User: The target is a fimbrial biogenesis chaperone from Salmonella enterica.

Target sequence: MDVADKVSWSVSGKTITATNPTPFYMNTSQASFNGKKLKMDKSYIPPFSDEKYPLPGNEIKGTVTWSVIGDYGETREKTFSVK

Starting binder: MERVTVRPSARRLDPGDRYEVKVRIELESGRVVPYEADIEEDADDPDRLVARVRAEDPDDPEDFELRVPRKRGLGVAQFFANAVANELVRRLLR

Predicted complex (target, then binder):
Amino acid sequence: MDVADKVSWSVSGKTITATNPTPFYMNTSQASFNGKKLKMDKSYIPPFSDEKYPLPGNEIKGTVTWSVIGDYGETREKTFSVK
Amino acid sequence: MERVTVRPSARRLDPGDRYEVKVRIELESGRVVPYEADIEEDADDPDRLVARVRAEDPDDPEDFELRVPRKRGLGVAQFFANAVANELVRRLLR
């Protein structure tokens, strides 16, 4: 199982939040919600933490698509369905 | 069940494409194990750098090498610091 699959996403108010429950850093290159890019101040999600971003647009449900960069430089695309 | 807290940091060394990484591992017992890494060009692969990682105390495990992609730009030092930290966590959690 890819540990990046344990990252979850949620929407509350005008914020979309990534939650990383693992002991690993998730190095990221980009993320989008329903095709709209998130404004990401950091290119990583620290272990055992939340990262919050401004919600793009008005939709509160949809699909997050995000890119995790592996420790050896490989890029993997992940999706998460926000209900 | 057992948690490890990691605190990586890195800086670029002038001149060239070299970095210094420090990672402090805090075990659940409260013991802190400091590691450091020197990152420099891979003599055998111009598209890679090599991180040589060691514990600051020679009585602590482990020394190892990690190959990382050659990258430039903002945030690259932190990417290397995070990658070294992840590998240390993998080795300590086994």
């Amino acid at each position: 199982m890819d540990v990046a699959d344990k990252v979850s996403w949620s929407v509350s108010g005008k914020t979309i939040t990534a939650t990383n429950p693992t002991p690993f850093y998730m190095n990221t290159s980009q993320a989008s919600f329903n095709g709209k890019k998130l404004k990401m101040d950091k290119s990583y999600i620290p272990p055992f933490s939340d990262e919050k971003y401004p919600l793009p647009g008005n939709e509160i449900k949809g699909t997050v698509t995000w890119s995790v960069i592996g420790d050896y430089g490989e890029t993997r695309e992940k999706t998460f369905s926000v209900k | 069940m057992e948690r490890v807290t990691v605190r990586p940091s890195a800086r670029r060394l002038d001149p060239g494409d070299r970095y210094e990484v420090k990672v402090r591992i805090e075990l659940e017992s409260g013991r802190v194990v400091p590691y450091e890494a020197d990152i420099e060009e891979d003599a055998d692969d111009p598209d890679r750098l090599v991180a040589r990682v060691r514990a600051e105390d020679p009585d602590d495990p482990e020394d190892f090498e990690l190959r990382v992609p050659r990258k430039r730009g903002l945030g690259v030092a932190q990417f290397f610091a995070n990658a070294v930290a992840n590998e240390l966590v993998r080795r300590l959690l086994r």

All structures and binding effects here are computed, not measured.

Is R3K/N82Q/A83N/N86S a gain-of-affinity change?

Model: No, it sharply reduces predicted affinity. In the starting binder, loop residue R3 rests on the target's F48. On the binder's helix, N82 packs against target Y25 and hydrogen-bonds to target N27, A83 touches target D71, and N86 hydrogen-bonds to both the target's Y25 backbone and D71. The mutant has no reliable placement on the target. Disrupting those bonds is a plausible cause, though no single mutation can be blamed. The starting binder remains the parent sequence.

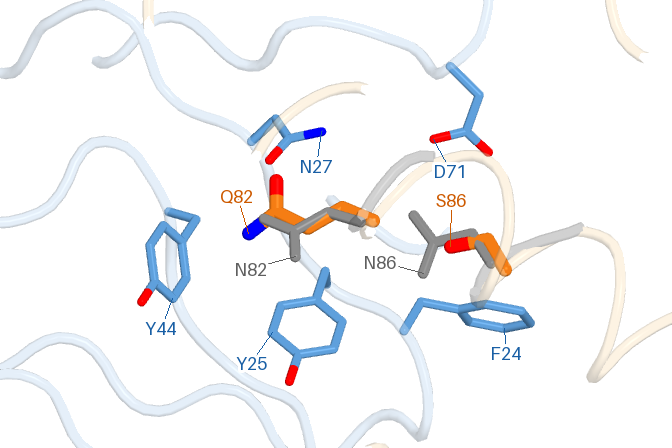
N82Q and N86S overlaid on the parent pose near target F24, Y25, N27, Y44 and D71, with old side chains gray, new ones orange and target residues blue. Throughout, dashed lines are the polar contacts of just the one model drawn; some don't hold up in repeat predictions, and the text doesn't count them.

User: After F79M, how well does this binder bind?

Model: Probably about as well as before, according to the prediction. On the binder's helix, F79 lies against the target's N27 and I69. Methionine keeps both contacts and adds a hydrogen bond from its backbone to N27, while the backbone of binder V6 gains one to target Y25. The aromatic ring appears dispensable, but the parent sequence stays unchanged.

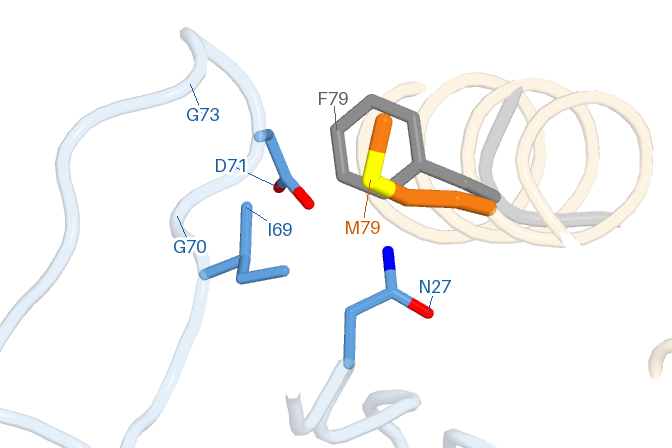
F79M beside target N27, I69, G70, D71 and G73.

User: Predict the direction in which L88I shifts affinity for the target.

Model: Upward; affinity is expected to rise. Neither leucine nor isoleucine at this helix position makes lasting contact with the target, and binder R90 stops packing against target F24, so the contacts do not explain the gain. L88I joins the parent sequence.

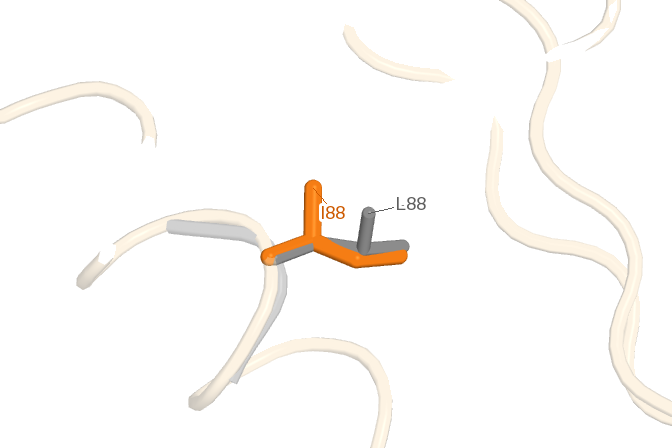
L88I, with no target residue close enough to be drawn.

User: N86D: keep or toss, binding-wise?

Model: Toss; predicted binding worsens greatly. The binder's N86 nestles among the target's F24, Y25 and D71, hydrogen-bonding to the Y25 backbone and to D71. With aspartate there, no dependable binding pose emerges. Aspartate has nearly the same shape, but lacks the amide's hydrogen-bond donor and would put a negative charge beside the target's acidic D71. That probably explains why so small a change costs so much.

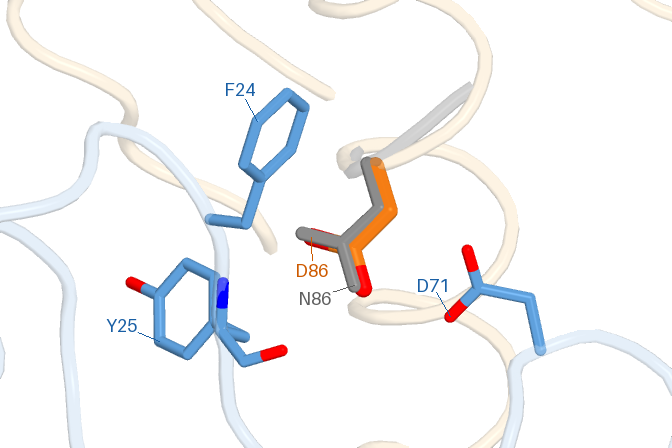
N86D overlaid on the parent pose, with target F24, Y25 and D71.

User: Evaluate P61G/K71F/F79M: better binder, worse binder, or equivalent?

Model: A better binder, as modelled. The binder's loop residue K71 has no stable target contact, whereas phenylalanine there reaches the target's I69. Binder M79 packs against target N27 and S43 and bonds to N27 through its backbone, and binder R90 regains contact with target F24. Loop position 61 stays off the interface. Since F79M alone is neutral in an earlier design, the new hydrophobic contact from K71F is a plausible contributor, though it is not tested separately. All three mutations carry forward.

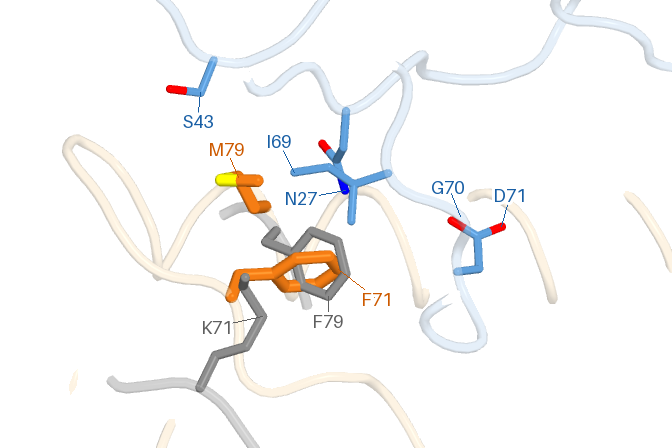
F79M and K71F with target N27, S43, I69, G70 and D71.

User: Does E2I/V68L/M79Q/N86D bring a gain in affinity?

Model: No, computed affinity falls steeply, and the parent sequence stands. Binder E2, in a loop, and V68, in a strand, only graze the target's F48 and D71 respectively, while binder M79 and N86 both pack and hydrogen-bond at the interface. The mutant cannot be placed with confidence. N86D does this on its own, so it may be sufficient here, and little can be learned about the other mutations.

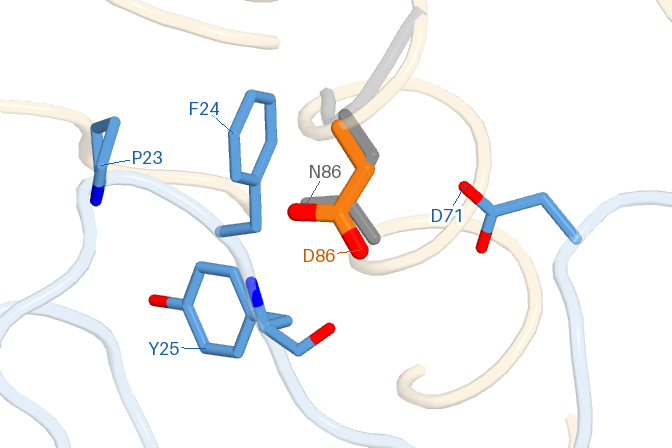
N86D superimposed on the parent pose near target P23, F24, Y25 and D71.

User: After P69T/M79L/N82M/N86G, how well does this design bind?

Model: Much less well than before, the prediction suggests, so it is set aside. In the parent sequence, strand residue P69 lies against the target's Y72 and G73, and helix residues M79 and N82 engage target N27. No convincing complex emerges for the mutant. Methionine at binder position 82 and glycine at 86 remove both hydrogen-bonding amides, and glycine may also loosen the helix, but these effects cannot be separated.

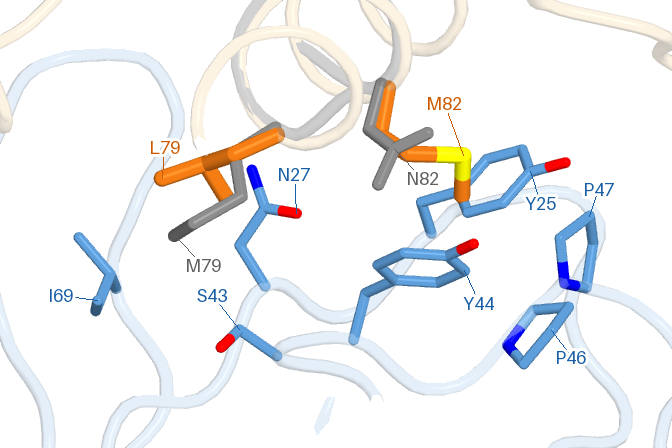
M79L and N82M overlaid on the parent pose, with target residues including Y25, N27, S43, Y44 and I69.

User: Which way does V4Y/N82H/V89F/R90N shift affinity?

Model: Downward; predicted affinity drops a long way. Binder V4, in a loop, only brushes the target. On the helix, N82 bonds to target N27, V89 fits against target P23 and F24, and R90 forms a salt bridge with target D71. The mutant has no trustworthy pose even though binder N86 is intact. Crowding by larger rings and loss of the charge pair are both possible causes. The parent sequence is retained.

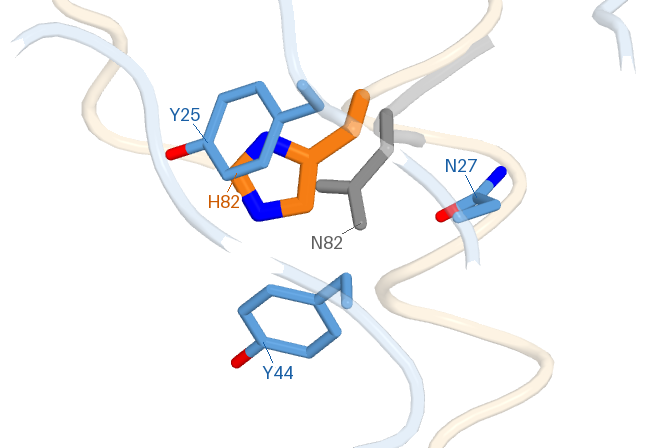
N82H laid over the parent pose beside target Y25, N27 and Y44.

User: L66I/P69N/N86A/E87D: keep or toss?

Model: Toss; binding is predicted to be far weaker. In the parent sequence, strand residues L66 and P69 pack against the target's Y72, and helix residue E87 hydrogen-bonds to it. This design alters all three and strips the amide from binder position 86, and its binding pose is uncertain. The result fits a need for N86, although the changes around target Y72 may also matter.

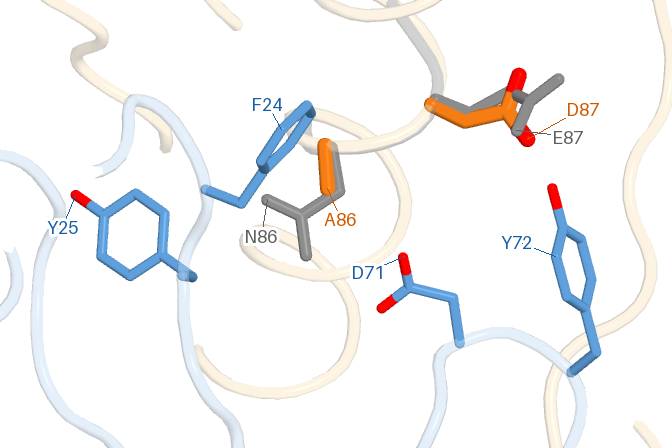
N86A and E87D overlaid on the parent pose, with target F24, Y25, D71 and Y72.

User: Evaluate M1Y/V33L/I39V/L66V: better, worse, or equivalent?

Model: Better, by prediction. In the binder's N-terminal loop, M1 touches only the target's P23, while tyrosine spreads across target T22, P23, F24 and F48. Binder V66 preserves the contact with target Y72, and strand positions 33 and 39 remain off the interface. Elsewhere, binder V6 gains a backbone hydrogen bond to target Y25 and binder L93 meets target P23, while binder M79 leaves target S43. An aromatic ring suits a patch of proline and phenylalanine, which may explain the gain, but M1Y is not isolated. All four mutations enter the parent sequence.

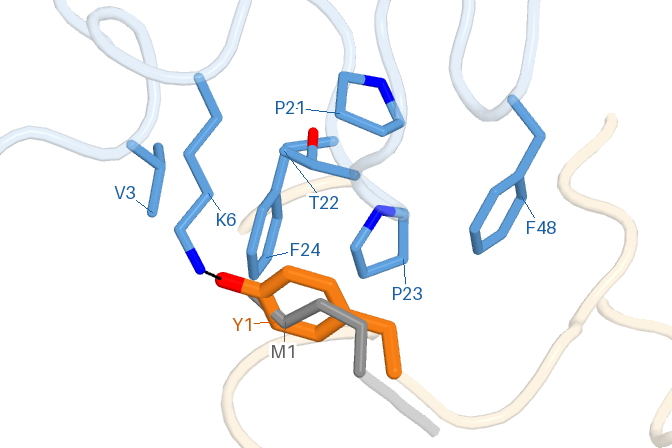
M1Y with target residues including T22, P23, F24 and F48.

User: Is P69V/Q78F/E87Y/V89M a gain-of-affinity combination?

Model: No, it reduces modelled affinity and is not adopted. Binder P69 packs against the target's D71, Y72 and G73; valine keeps the G73 contact and forms a backbone-to-backbone bond with Y72. Binder Y87 trades glutamate's bond to target Y72 for one to the target's D71 backbone, and packs against both. Binder F78 and M89 keep their predecessors' partners. Although new packing appears elsewhere, binder R48 loses its hydrogen bond to the target's Y72 backbone. The rearrangement around Y72 may cost more than the added contacts return.

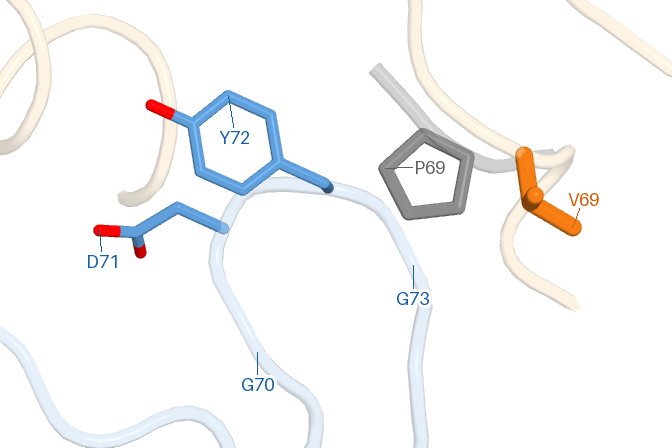
P69V beside target G70, D71, Y72 and G73.

User: After E2D/F71W/A83L/R90W, how well does this binder bind?

Model: It is expected to bind far less well, so the parent sequence holds. Binder D2 stays marginal, binder W71 still meets target I69, and binder L83 still meets target D71. Tryptophan at binder position 90 packs against target V3 and F24 but gives up arginine's salt bridge to D71 and hydrogen bond to Y72. The binder's R48 and V66 also lose their hold on target Y72, and its M79 loses the bond to target N27. Added bulk seems a poor exchange for these interactions.

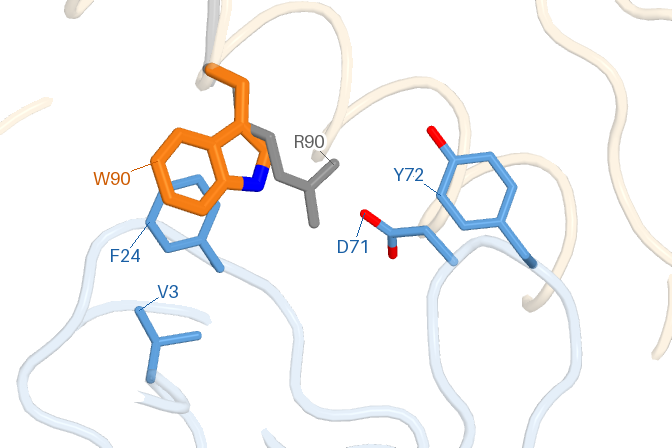
R90W with target V3, F24, D71 and Y72.

User: Predict the direction in which R67F/M79Y/R90N shifts affinity.

Model: Downward; computed affinity drops sharply. Binder strand position 67 hardly reaches the target with either side chain. Binder Y79 packs against target N27 and I69 and hydrogen-bonds to the target's G70 and G73 backbone. However, binder N90 merely skims target F24, losing arginine's links to D71 and Y72, and binder R48 again loses its bond to target Y72. Every design replacing R90 fares badly, which suggests that it matters, although each carries other mutations. The parent sequence is unchanged.

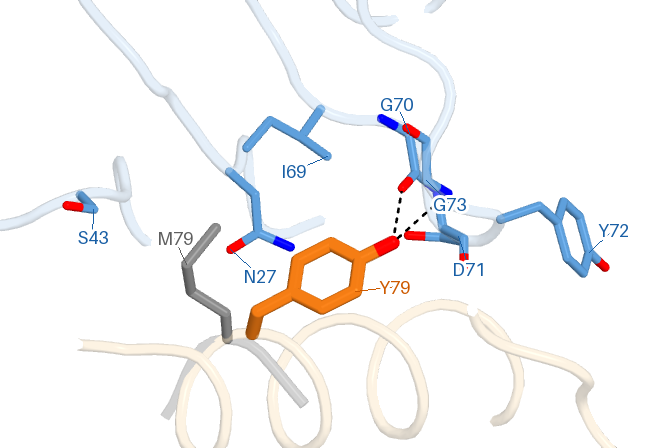
M79Y with target residues including N27, I69, G70 and G73.

User: V68N: keep or toss, binding-wise?

Model: Either. Predicted binding is essentially unaffected. Valine and asparagine at this binder strand position both make only glancing contact with the target's D71, so the added amide apparently finds no useful partner. The parent sequence keeps V68.

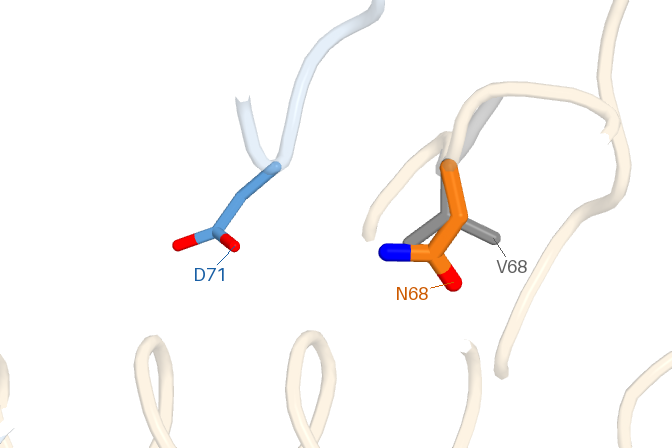
V68N near target D71.

User: Evaluate V6R: better binder, worse binder, or equivalent?

Model: A much worse binder in the prediction. V6, on the binder's first strand, packs against the target's Y25. Arginine preserves the backbone hydrogen bond to Y25 but packs against target P47 instead, and binder L93 loses contact with target P23. This suggests that the backbone bond is not enough, and that a compact nonpolar side chain against the tyrosine matters. V6 stays.

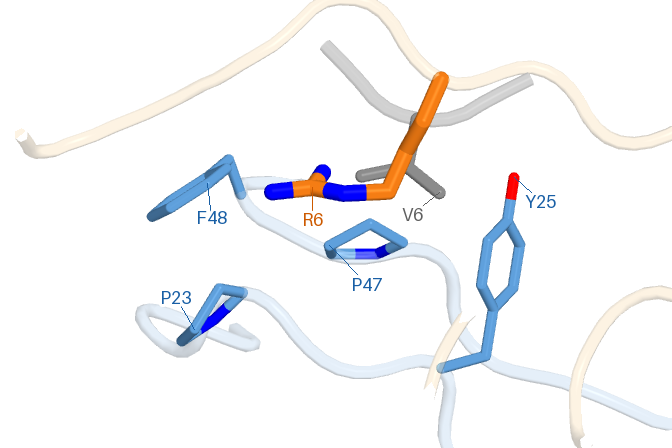
V6R with target P23, Y25, P47 and F48.

User: Is E2N a gain-of-affinity substitution?

Model: No, predicted affinity is about the same. The binder's loop residue E2 skims the target's F48, and asparagine only brushes target P23 and F48. Binder M79 gains contact with target S43, while binder Y1 loses contact with target F48. The charge at this peripheral position seems unimportant, and E2N is not carried forward.

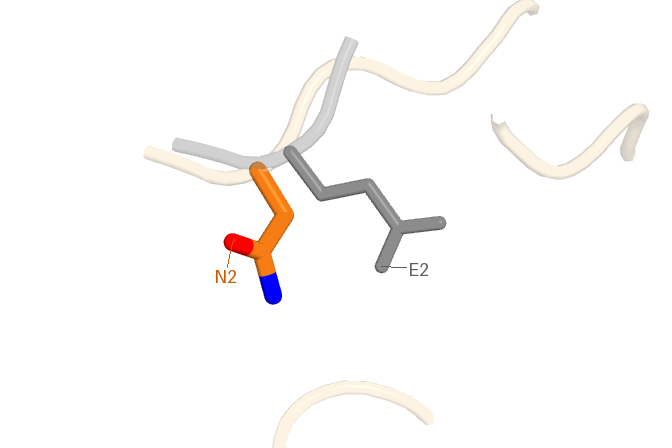
E2N, with no target residue near enough to be drawn.

User: Which design comes out best overall?

Model: The one carrying M1Y/V33L/I39V/P61G/L66V/K71F/F79M/L88I. It is predicted to bind far better than the starting binder, with a confidently modelled interface.

Final sequence: YERVTVRPSARRLDPGDRYEVKVRIELESGRVLPYEADVEEDADDPDRLVARVRAEDPDDGEDFEVRVPRFRGLGVAQMFANAVANEIVRRLLR

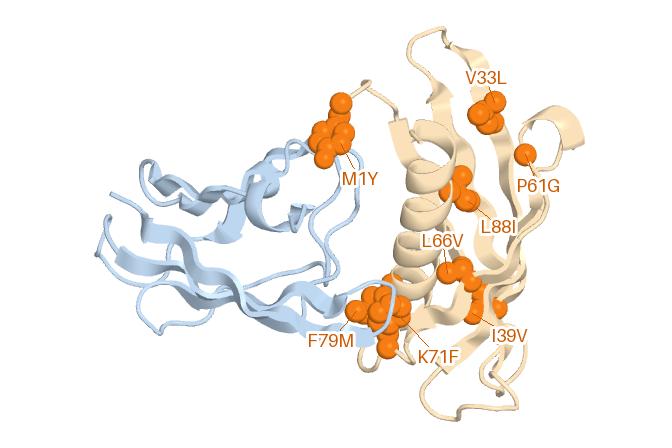
The whole final complex, with the target pale blue, the binder pale orange and side chains that differ from the start as orange spheres.

User: What does this target want from a binder?

Model: The predictions favor a polar center surrounded by nonpolar packing. The clearest evidence supports asparagine at binder position 86, bonding to the target's Y25 backbone and D71, and a compact hydrophobic residue such as valine at binder position 6, against target Y25.

With less certainty, they favor keeping the binder's R90 paired with target D71, its N82 bonded to target N27, and its R48 and E87 bonded to target Y72. Around these, the best design places tyrosine at binder position 1 over the target's P23, F24 and F48, and phenylalanine at binder position 71 against target I69. The binder's V89 and L93 cover target P23, and its V66 and P69 meet target Y72. Binder position 79 accepts methionine or phenylalanine, and positions 2 and 68 tolerate asparagine.

The predictions disfavor aspartate at binder position 86, arginine at 6, and combinations that replace N82, N86 or R90 or trade the hydrogen bonds around target Y72 for bulkier packing.